Interviewer: The target is an ArsR family transcriptional regulator from Clostridium perfringens: MPKVICCESKDNILEIAIKDKYLSLKSLGLLFKLVNNENSITNRRKLKLETLDGDTSLASAFKELQKLGYLKVERNVIEQKGKIESFYKLGIFEI

The starting nanobody, numbered sequentially along its chain, is: EVQLVESGGGLVQPGGSLRLSCAASGYTDSIRKTGWYRQAPGKGREFVAAILSTGYTLYADSVKGRFTISRDNSKNTVYLQMNSLRAEDTAVYYCAALVVGGGITEYWGQGTQVTVSS

Computed backbone of the complex, before any changes:
């Protein structure tokens, strides 16, 4: 699972999202967990321990957050290693 | 189904202003986002500005401070006020709406030409 980075203040993201009637309750719940996750790395195993949602439900919520502009995947080349690293950026993005 | 009609394009001198309109009809209650995109000859379509149903606005860096997006819900119309126009703003401007209901669908208008020429 990619590293999670907040690109907006936590309060601003949640304030906008709570008013967004097109965001499902499960996706809002996932967004809340991601925004308040103080760890810089989030993985599937850790998320499953914090919810009863299964893999399909979590995947659906991630997809919804991406499509609605709350989550963006960025791929960076690590110059010194020649590797590609992915990040989940949280914010309010154009998609 | 949503239909989008752009208007307000035209020829303007550098430094001038135009206001584009995007009138929406059909099932407009499901529009989550309305945005403006532009395409210059020989280039890809690029994002300009968007307004979410929440009222939150987004702008491309190239237009920040010059363009303002707004919405009149009583008329189901989104406006793009374009000030301090430059030659590089010359493009066909497209309105697009993101509709959420049973799925996520994009609807596009036919475009309106904006030409900035000295």

Designer: All structures and outcomes here are computed, with nothing measured experimentally.

Interviewer: The first candidate carries T54V in the binder's CDR2. The starting design has no reliable pose, so the threonine's contacts are unknown. What happens?

Designer: By the model, it is more likely to bind, and it becomes the baseline. V54 rests against target K19 and D20. Replacing a hydroxyl with a methyl probably suits the hydrocarbon portions of those residues.

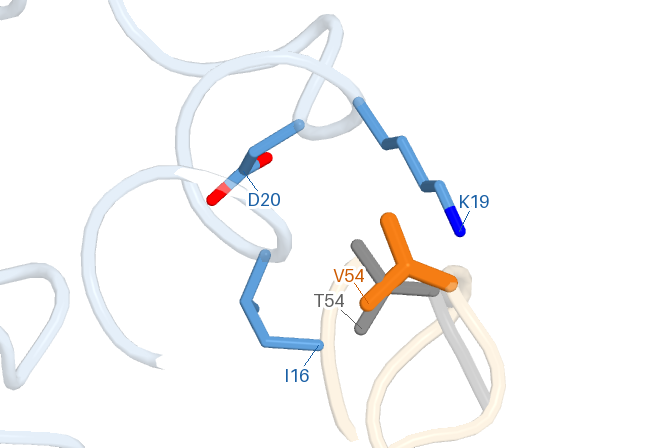
T54V is shown near target I16, K19 and D20, with the old side chain gray, the new one orange and target residues blue. Each close-up shows one of several predicted models, with close polar atoms joined by dashes; the text counts only contacts that most of the models share.

Interviewer: Binder L52, also in CDR2, only grazes target I92. What about L52T?

Designer: Predicted binding becomes far less likely, and no dependable pose emerges, so L52 stays. Threonine may be too short or polar, though such a light contact hardly explains the size of the loss.

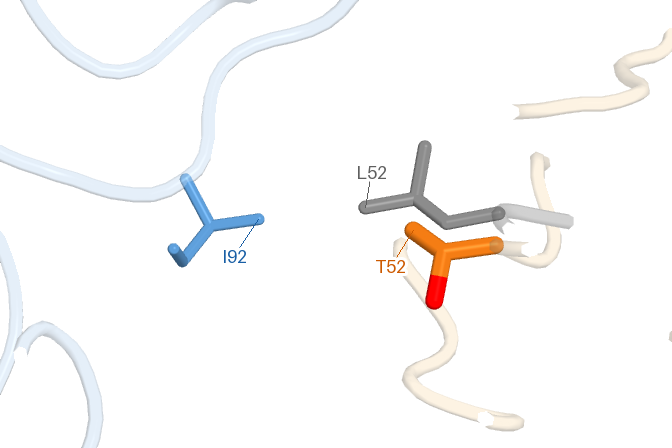
L52T is shown beside target I92.

Interviewer: In CDR3, I104 lies against target K67. Does I104L matter?

Designer: The model finds it about as likely to bind, and the baseline keeps isoleucine. Leucine also meets K67, suggesting that moving the branch point makes little difference here.

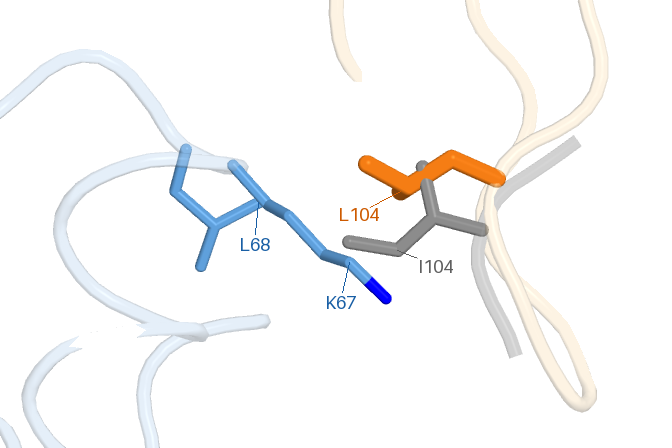
I104L appears with target K67 and L68.

Interviewer: Next come R32L and Y56L. In CDR1, R32 forms a salt bridge with target D20, leans on Y22 and L68, and hydrogen-bonds to Y70 and the L68 backbone. In CDR2, Y56 covers target I16 and I92.

Designer: This candidate is far less likely to bind, by the model, and is dropped without a trustworthy pose. Leucine cannot supply arginine's polar bonds or tyrosine's broad ring, and either loss could be responsible.

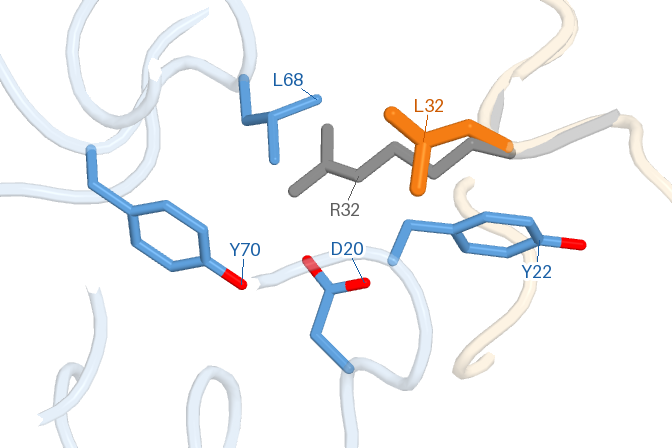
R32L is overlaid on the baseline pose, with target D20, Y22, L68 and Y70.

Interviewer: What about I31M, R32K and S53T together? R32 has that same network, while the backbone of binder I31 hydrogen-bonds to target Y22, which S53 in CDR2 brushes.

Designer: The predicted chance of binding falls sharply, so none is kept. With no clear pose, I can only infer that retaining positive charge at 32 is not enough in this combination.

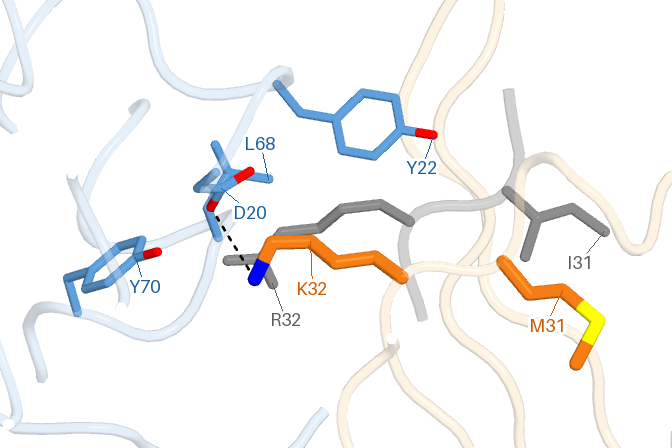
R32K and I31M appear with target D20, Y22, L68 and Y70.

Interviewer: And R32H with I104W, replacing the arginine paired with target D20 and the isoleucine against target K67?

Designer: That is far more likely to bind, by the model, and both changes join the baseline. H32 hydrogen-bonds to D20 and still touches Y22 and L68, while W104 spreads across target K63, E64, K67 and L68. Binder K33 trades its salt bridge with target E94 for hydrogen bonds to the L68 and F93 backbones and contact with I95. Binder I31 loses its bond to Y22. The broad indole plausibly covers the target helix better, but the effects of the two changes cannot be separated.

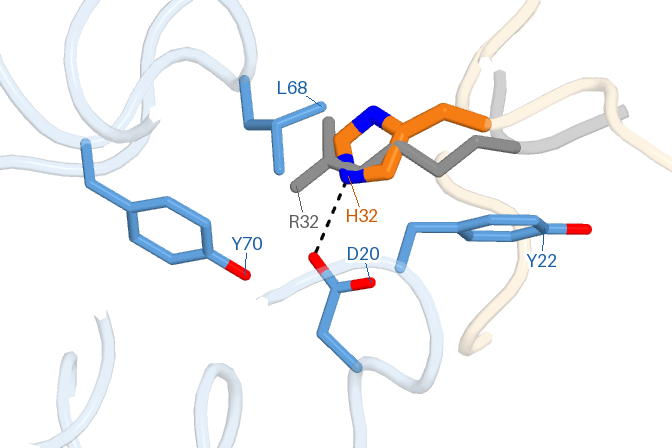
R32H is shown among target D20, Y22, L68 and Y70.

Interviewer: Now take D29I, S30N and Y56W. In CDR1, the D29 backbone hydrogen-bonds to target Y22, and S30 skims it. Y56 still covers target I16 and I92.

Designer: The model makes binding more likely, and all three carry forward. I29 keeps the backbone bond, N30 sits more fully against Y22, and W56 reaches target N12 as well as I16 and I92. Binder framework residue Y37 stops resting against target I95. Fuller coverage by N30 or W56 may explain the gain.

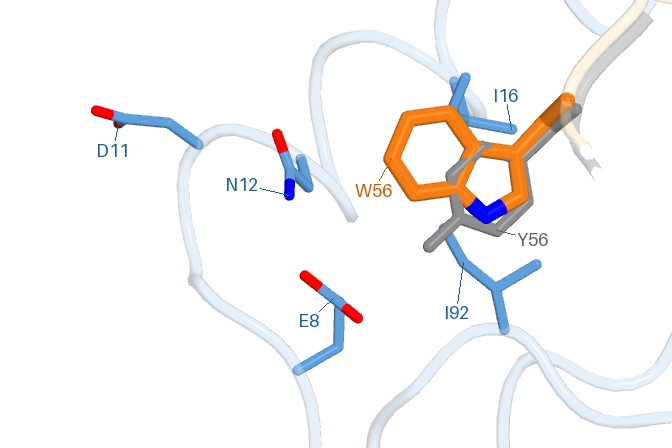
Y56W appears with target N12, I16 and I92.

Interviewer: How about G35S, W56F and V100F? G35 in CDR1 lightly touches target I95, W56 spans target N12, I16 and I92, and V100 in CDR3 meets target Y22.

Designer: Binding is much less likely in the prediction, and the baseline stands. There is no reliable pose to inspect. Crowding at 35 or 100 and a smaller ring at 56 are all possible causes.

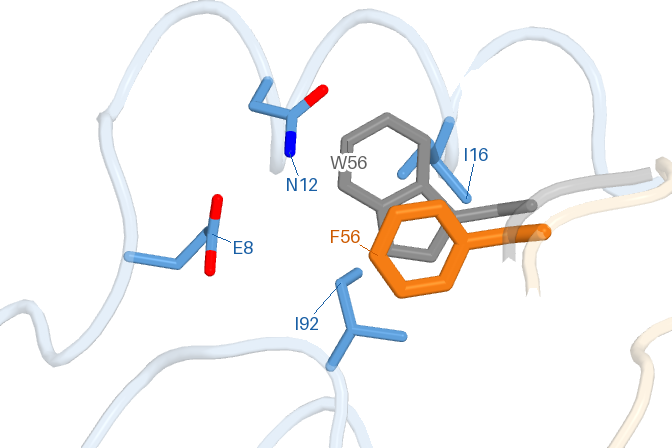
W56F is shown with target E8, N12, I16 and I92.

Interviewer: Binder I31 and S53 both just graze target Y22. What do I31V and S53F do?

Designer: They leave the nanobody less likely to bind, by the model, and are set aside. V31 still grazes Y22, while F53 lies against target K21 and Y22. The added contact brings no overall benefit, and the contacts do not explain the decline.

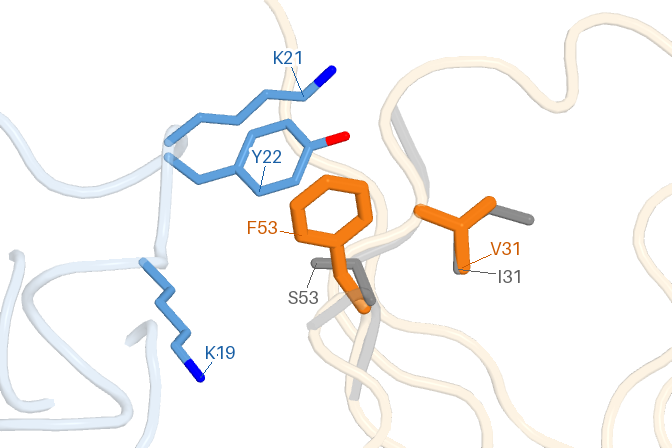
S53F and I31V appear near target K19, K21 and Y22.

Interviewer: K33 in CDR1 hydrogen-bonds to the backbones of target L68 and F93 and rests on I95. What follows from K33Q alone?

Designer: A large drop in the predicted likelihood of binding, so lysine stays. Glutamine touches I95 and bonds to its backbone, but the L68 and F93 bonds disappear. Binder Y37, L52 and L98 also lose their packing against target E94, I92 and L68, respectively. Lysine's long reach and charged tip seem to anchor it to backbone carbonyls, helping seat the surrounding interface.

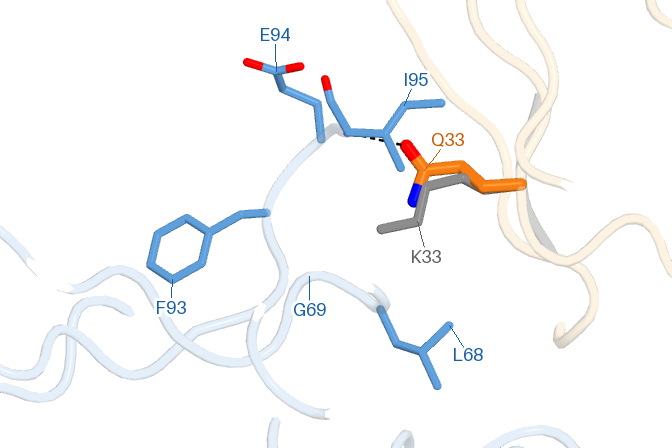
K33Q is shown among target L68, G69, F93, E94 and I95.

Interviewer: Consider S53D with A97Y. Binder S53 brushes target Y22, and A97 in CDR3 brushes target I95.

Designer: The model rates this pair far less likely to bind and cannot place it with confidence, so neither is adopted. Aspartate might be repelled by target D20, or tyrosine might not fit where alanine does.

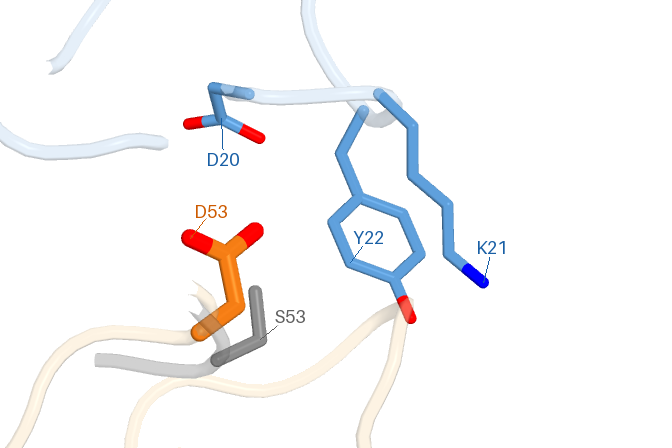
S53D is overlaid on the baseline pose, near target D20, K21 and Y22.

Interviewer: And S53N with V100T? Both original residues face target Y22, the serine lightly and the valine more fully.

Designer: Binding is predicted to be less likely, and the baseline holds. N53 and T100 both lie against Y22, and binder L98 gains contact with target K67. The contacts give no clear cause, though burying more polar groups beside the ring could carry a cost.

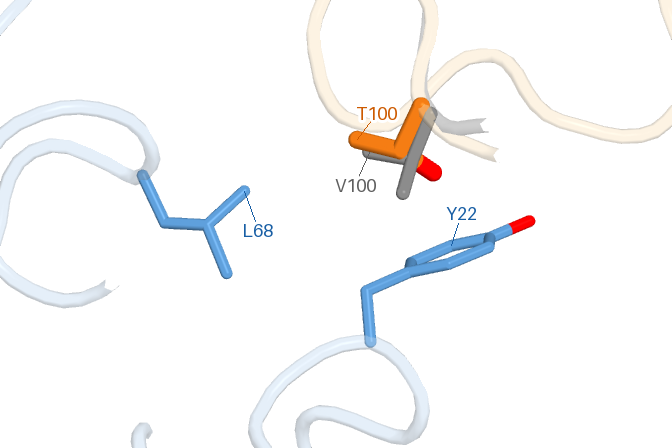
V100T appears beside target Y22 and L68.

Interviewer: Next are I31L, G35Y and L98E. Binder I31 skims target Y22, G35 skims target I95, and L98 in CDR3 nestles against target L68 and I95.

Designer: By the model, this candidate is much less likely to bind, and it is discarded. Its pose is unresolved. A ring replacing glycine could clash, and glutamate would put charge against nonpolar side chains.

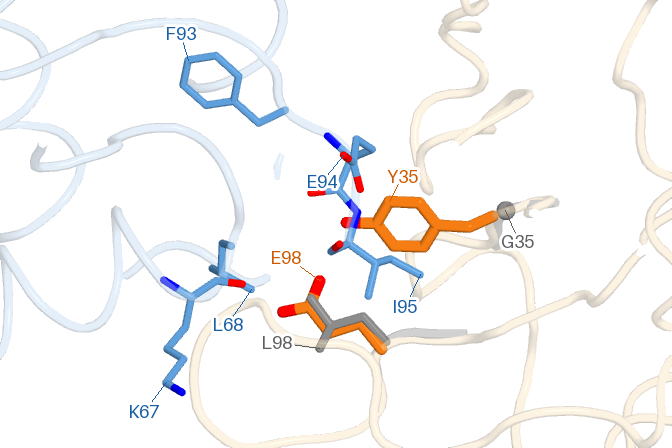
L98E and G35Y are overlaid on the baseline pose, with target K67, L68, F93, E94 and I95.

Interviewer: What if L98E comes with W56H? That replaces the leucine on target L68 and I95, and the tryptophan on target N12, I16 and I92.

Designer: Again the modelled chance of binding drops steeply, and both originals stay. E98 keeps I95 but loses L68, and H56 keeps I16 and I92 but loses N12, although binder Y37 regains its packing with I95. Both changes reduce nonpolar surface, which probably matters at one or both sites.

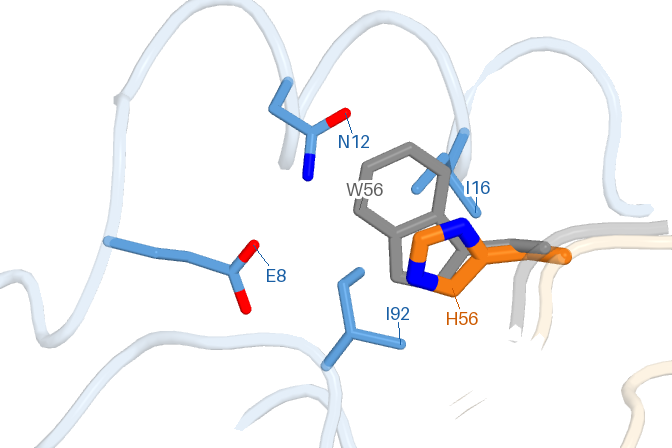
W56H is shown with target E8, N12, I16 and I92.

Interviewer: N30S and W56Y restore starting residues, where binder N30 now meets target Y22 and W56 spans the patch around target I16. How does that fare?

Designer: It is less likely to bind, by the model, so N30 and W56 remain. S30 only grazes Y22, while Y56 touches N12, I16 and I92 and even hydrogen-bonds to N12. Since binder I29 is unchanged, this suggests that N30, W56 or both contribute in their own right.

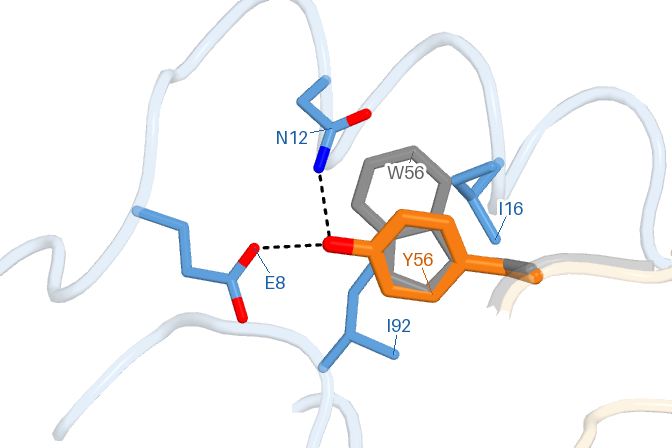
W56Y appears with target E8, N12, I16 and I92.

Interviewer: What about I31L, L52Y and L98F? Binder I31 brushes target Y22, L52 now sits against target I92, and L98 contacts target L68 and I95.

Designer: The prediction is that binding becomes far less likely, with no convincing pose, so the baseline is unchanged. Rigid rings may not fit the spaces these leucines occupy, though no single change can be blamed.

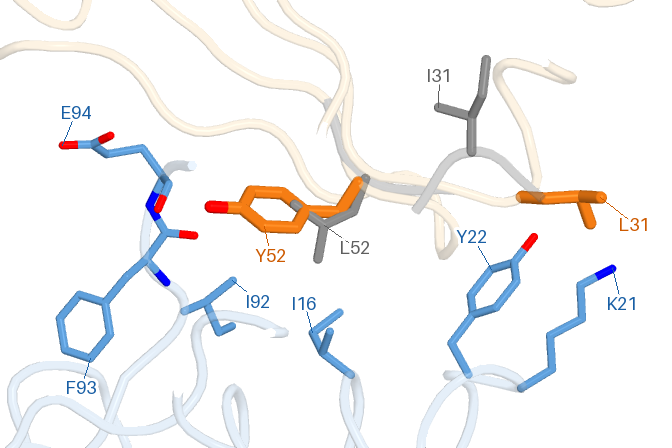
L52Y and I31L are overlaid on the baseline pose, with target residues including I16, Y22 and I92.

Interviewer: Then S53L and V100P, where the binder's serine skims target Y22 and its valine leans on it?

Designer: Those make binding much less likely in the model and are not kept. L53 only grazes target K21 and Y22, and P100 still meets Y22, but binder N30 loses its packing there. Proline may constrain CDR3 awkwardly, or leucine may disturb the neighbouring loops.

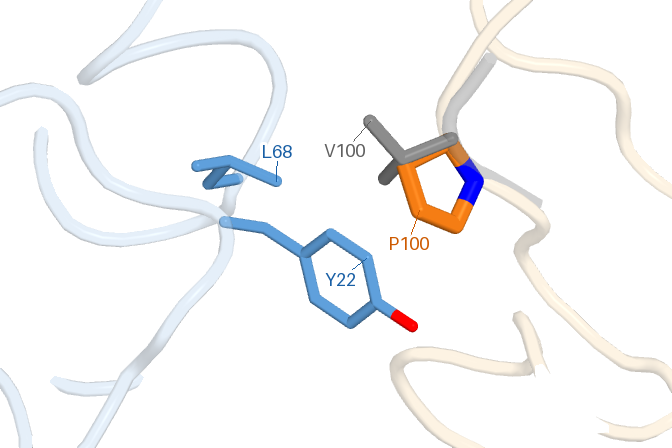
V100P is shown beside target Y22 and L68.

Interviewer: Binder H32 hydrogen-bonds to target D20 and touches Y22 and L68. What does H32Y do?

Designer: That change alone leaves the nanobody far less likely to bind, by the model, so histidine stays. No reliable pose remains. Tyrosine's longer, rigid side chain probably cannot fit while preserving the bond to D20.

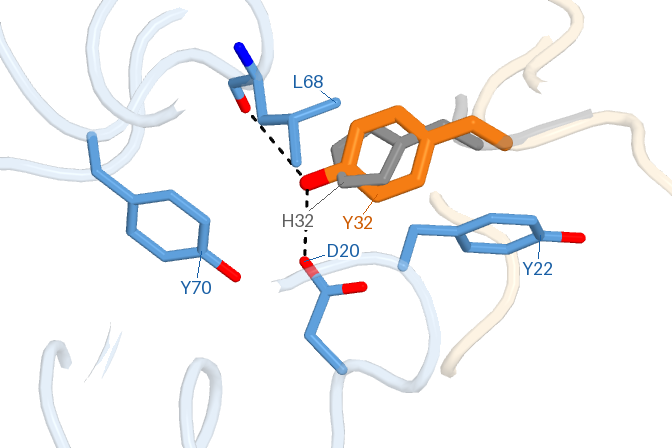
H32Y appears among target D20, Y22, L68 and Y70.

Interviewer: Which design comes out best overall?

Designer: The baseline carrying D29I, S30N, R32H, T54V, Y56W and I104W. By the model, it is far more likely to bind than the start, and its interface is confidently placed.

Its sequence is: EVQLVESGGGLVQPGGSLRLSCAASGYTINIHKTGWYRQAPGKGREFVAAILSVGWTLYADSVKGRFTISRDNSKNTVYLQMNSLRAEDTAVYYCAALVVGGGWTEYWGQGTQVTVSS

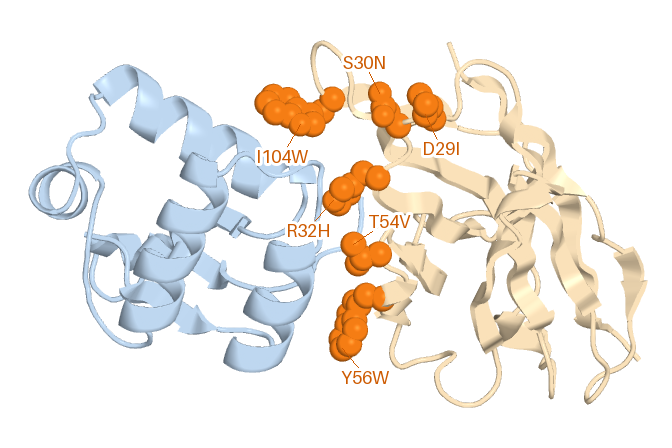
The whole final complex is shown with the target pale blue, the binder pale orange and side chains that differ from the start as orange spheres.

Interviewer: What does this target want from a binder?

Designer: The predictions favor precise polar anchors surrounded by nonpolar packing. Single changes give the clearest support for histidine at binder position 32, bonding to target D20, and lysine at 33, reaching the target's L68 and F93 backbones. They also support aliphatic side chains in CDR2, with L52 against target I92 and V54 against target I16 and K19.

Combined changes point to broad tryptophans at 56, over target N12, I16 and I92, and at 104, along the target helix from K63 to L68. Target Y22 is held by the binder's I29 backbone, N30 and V100, while binder L98 bridges target L68 and I95. Binder Y37, F47, L58 and E106 meet the target's tail from I92 to I95, though their preferences are untested.

The predictions argue against threonine at 52, glutamine at 33 and tyrosine at 32. With less certainty about each position, they also disfavor enlarging G35, S53 or A97, shrinking W56, replacing V100, or putting a negative charge or a ring at 98. An extra contact or hydrogen bond does not by itself make predicted binding more likely.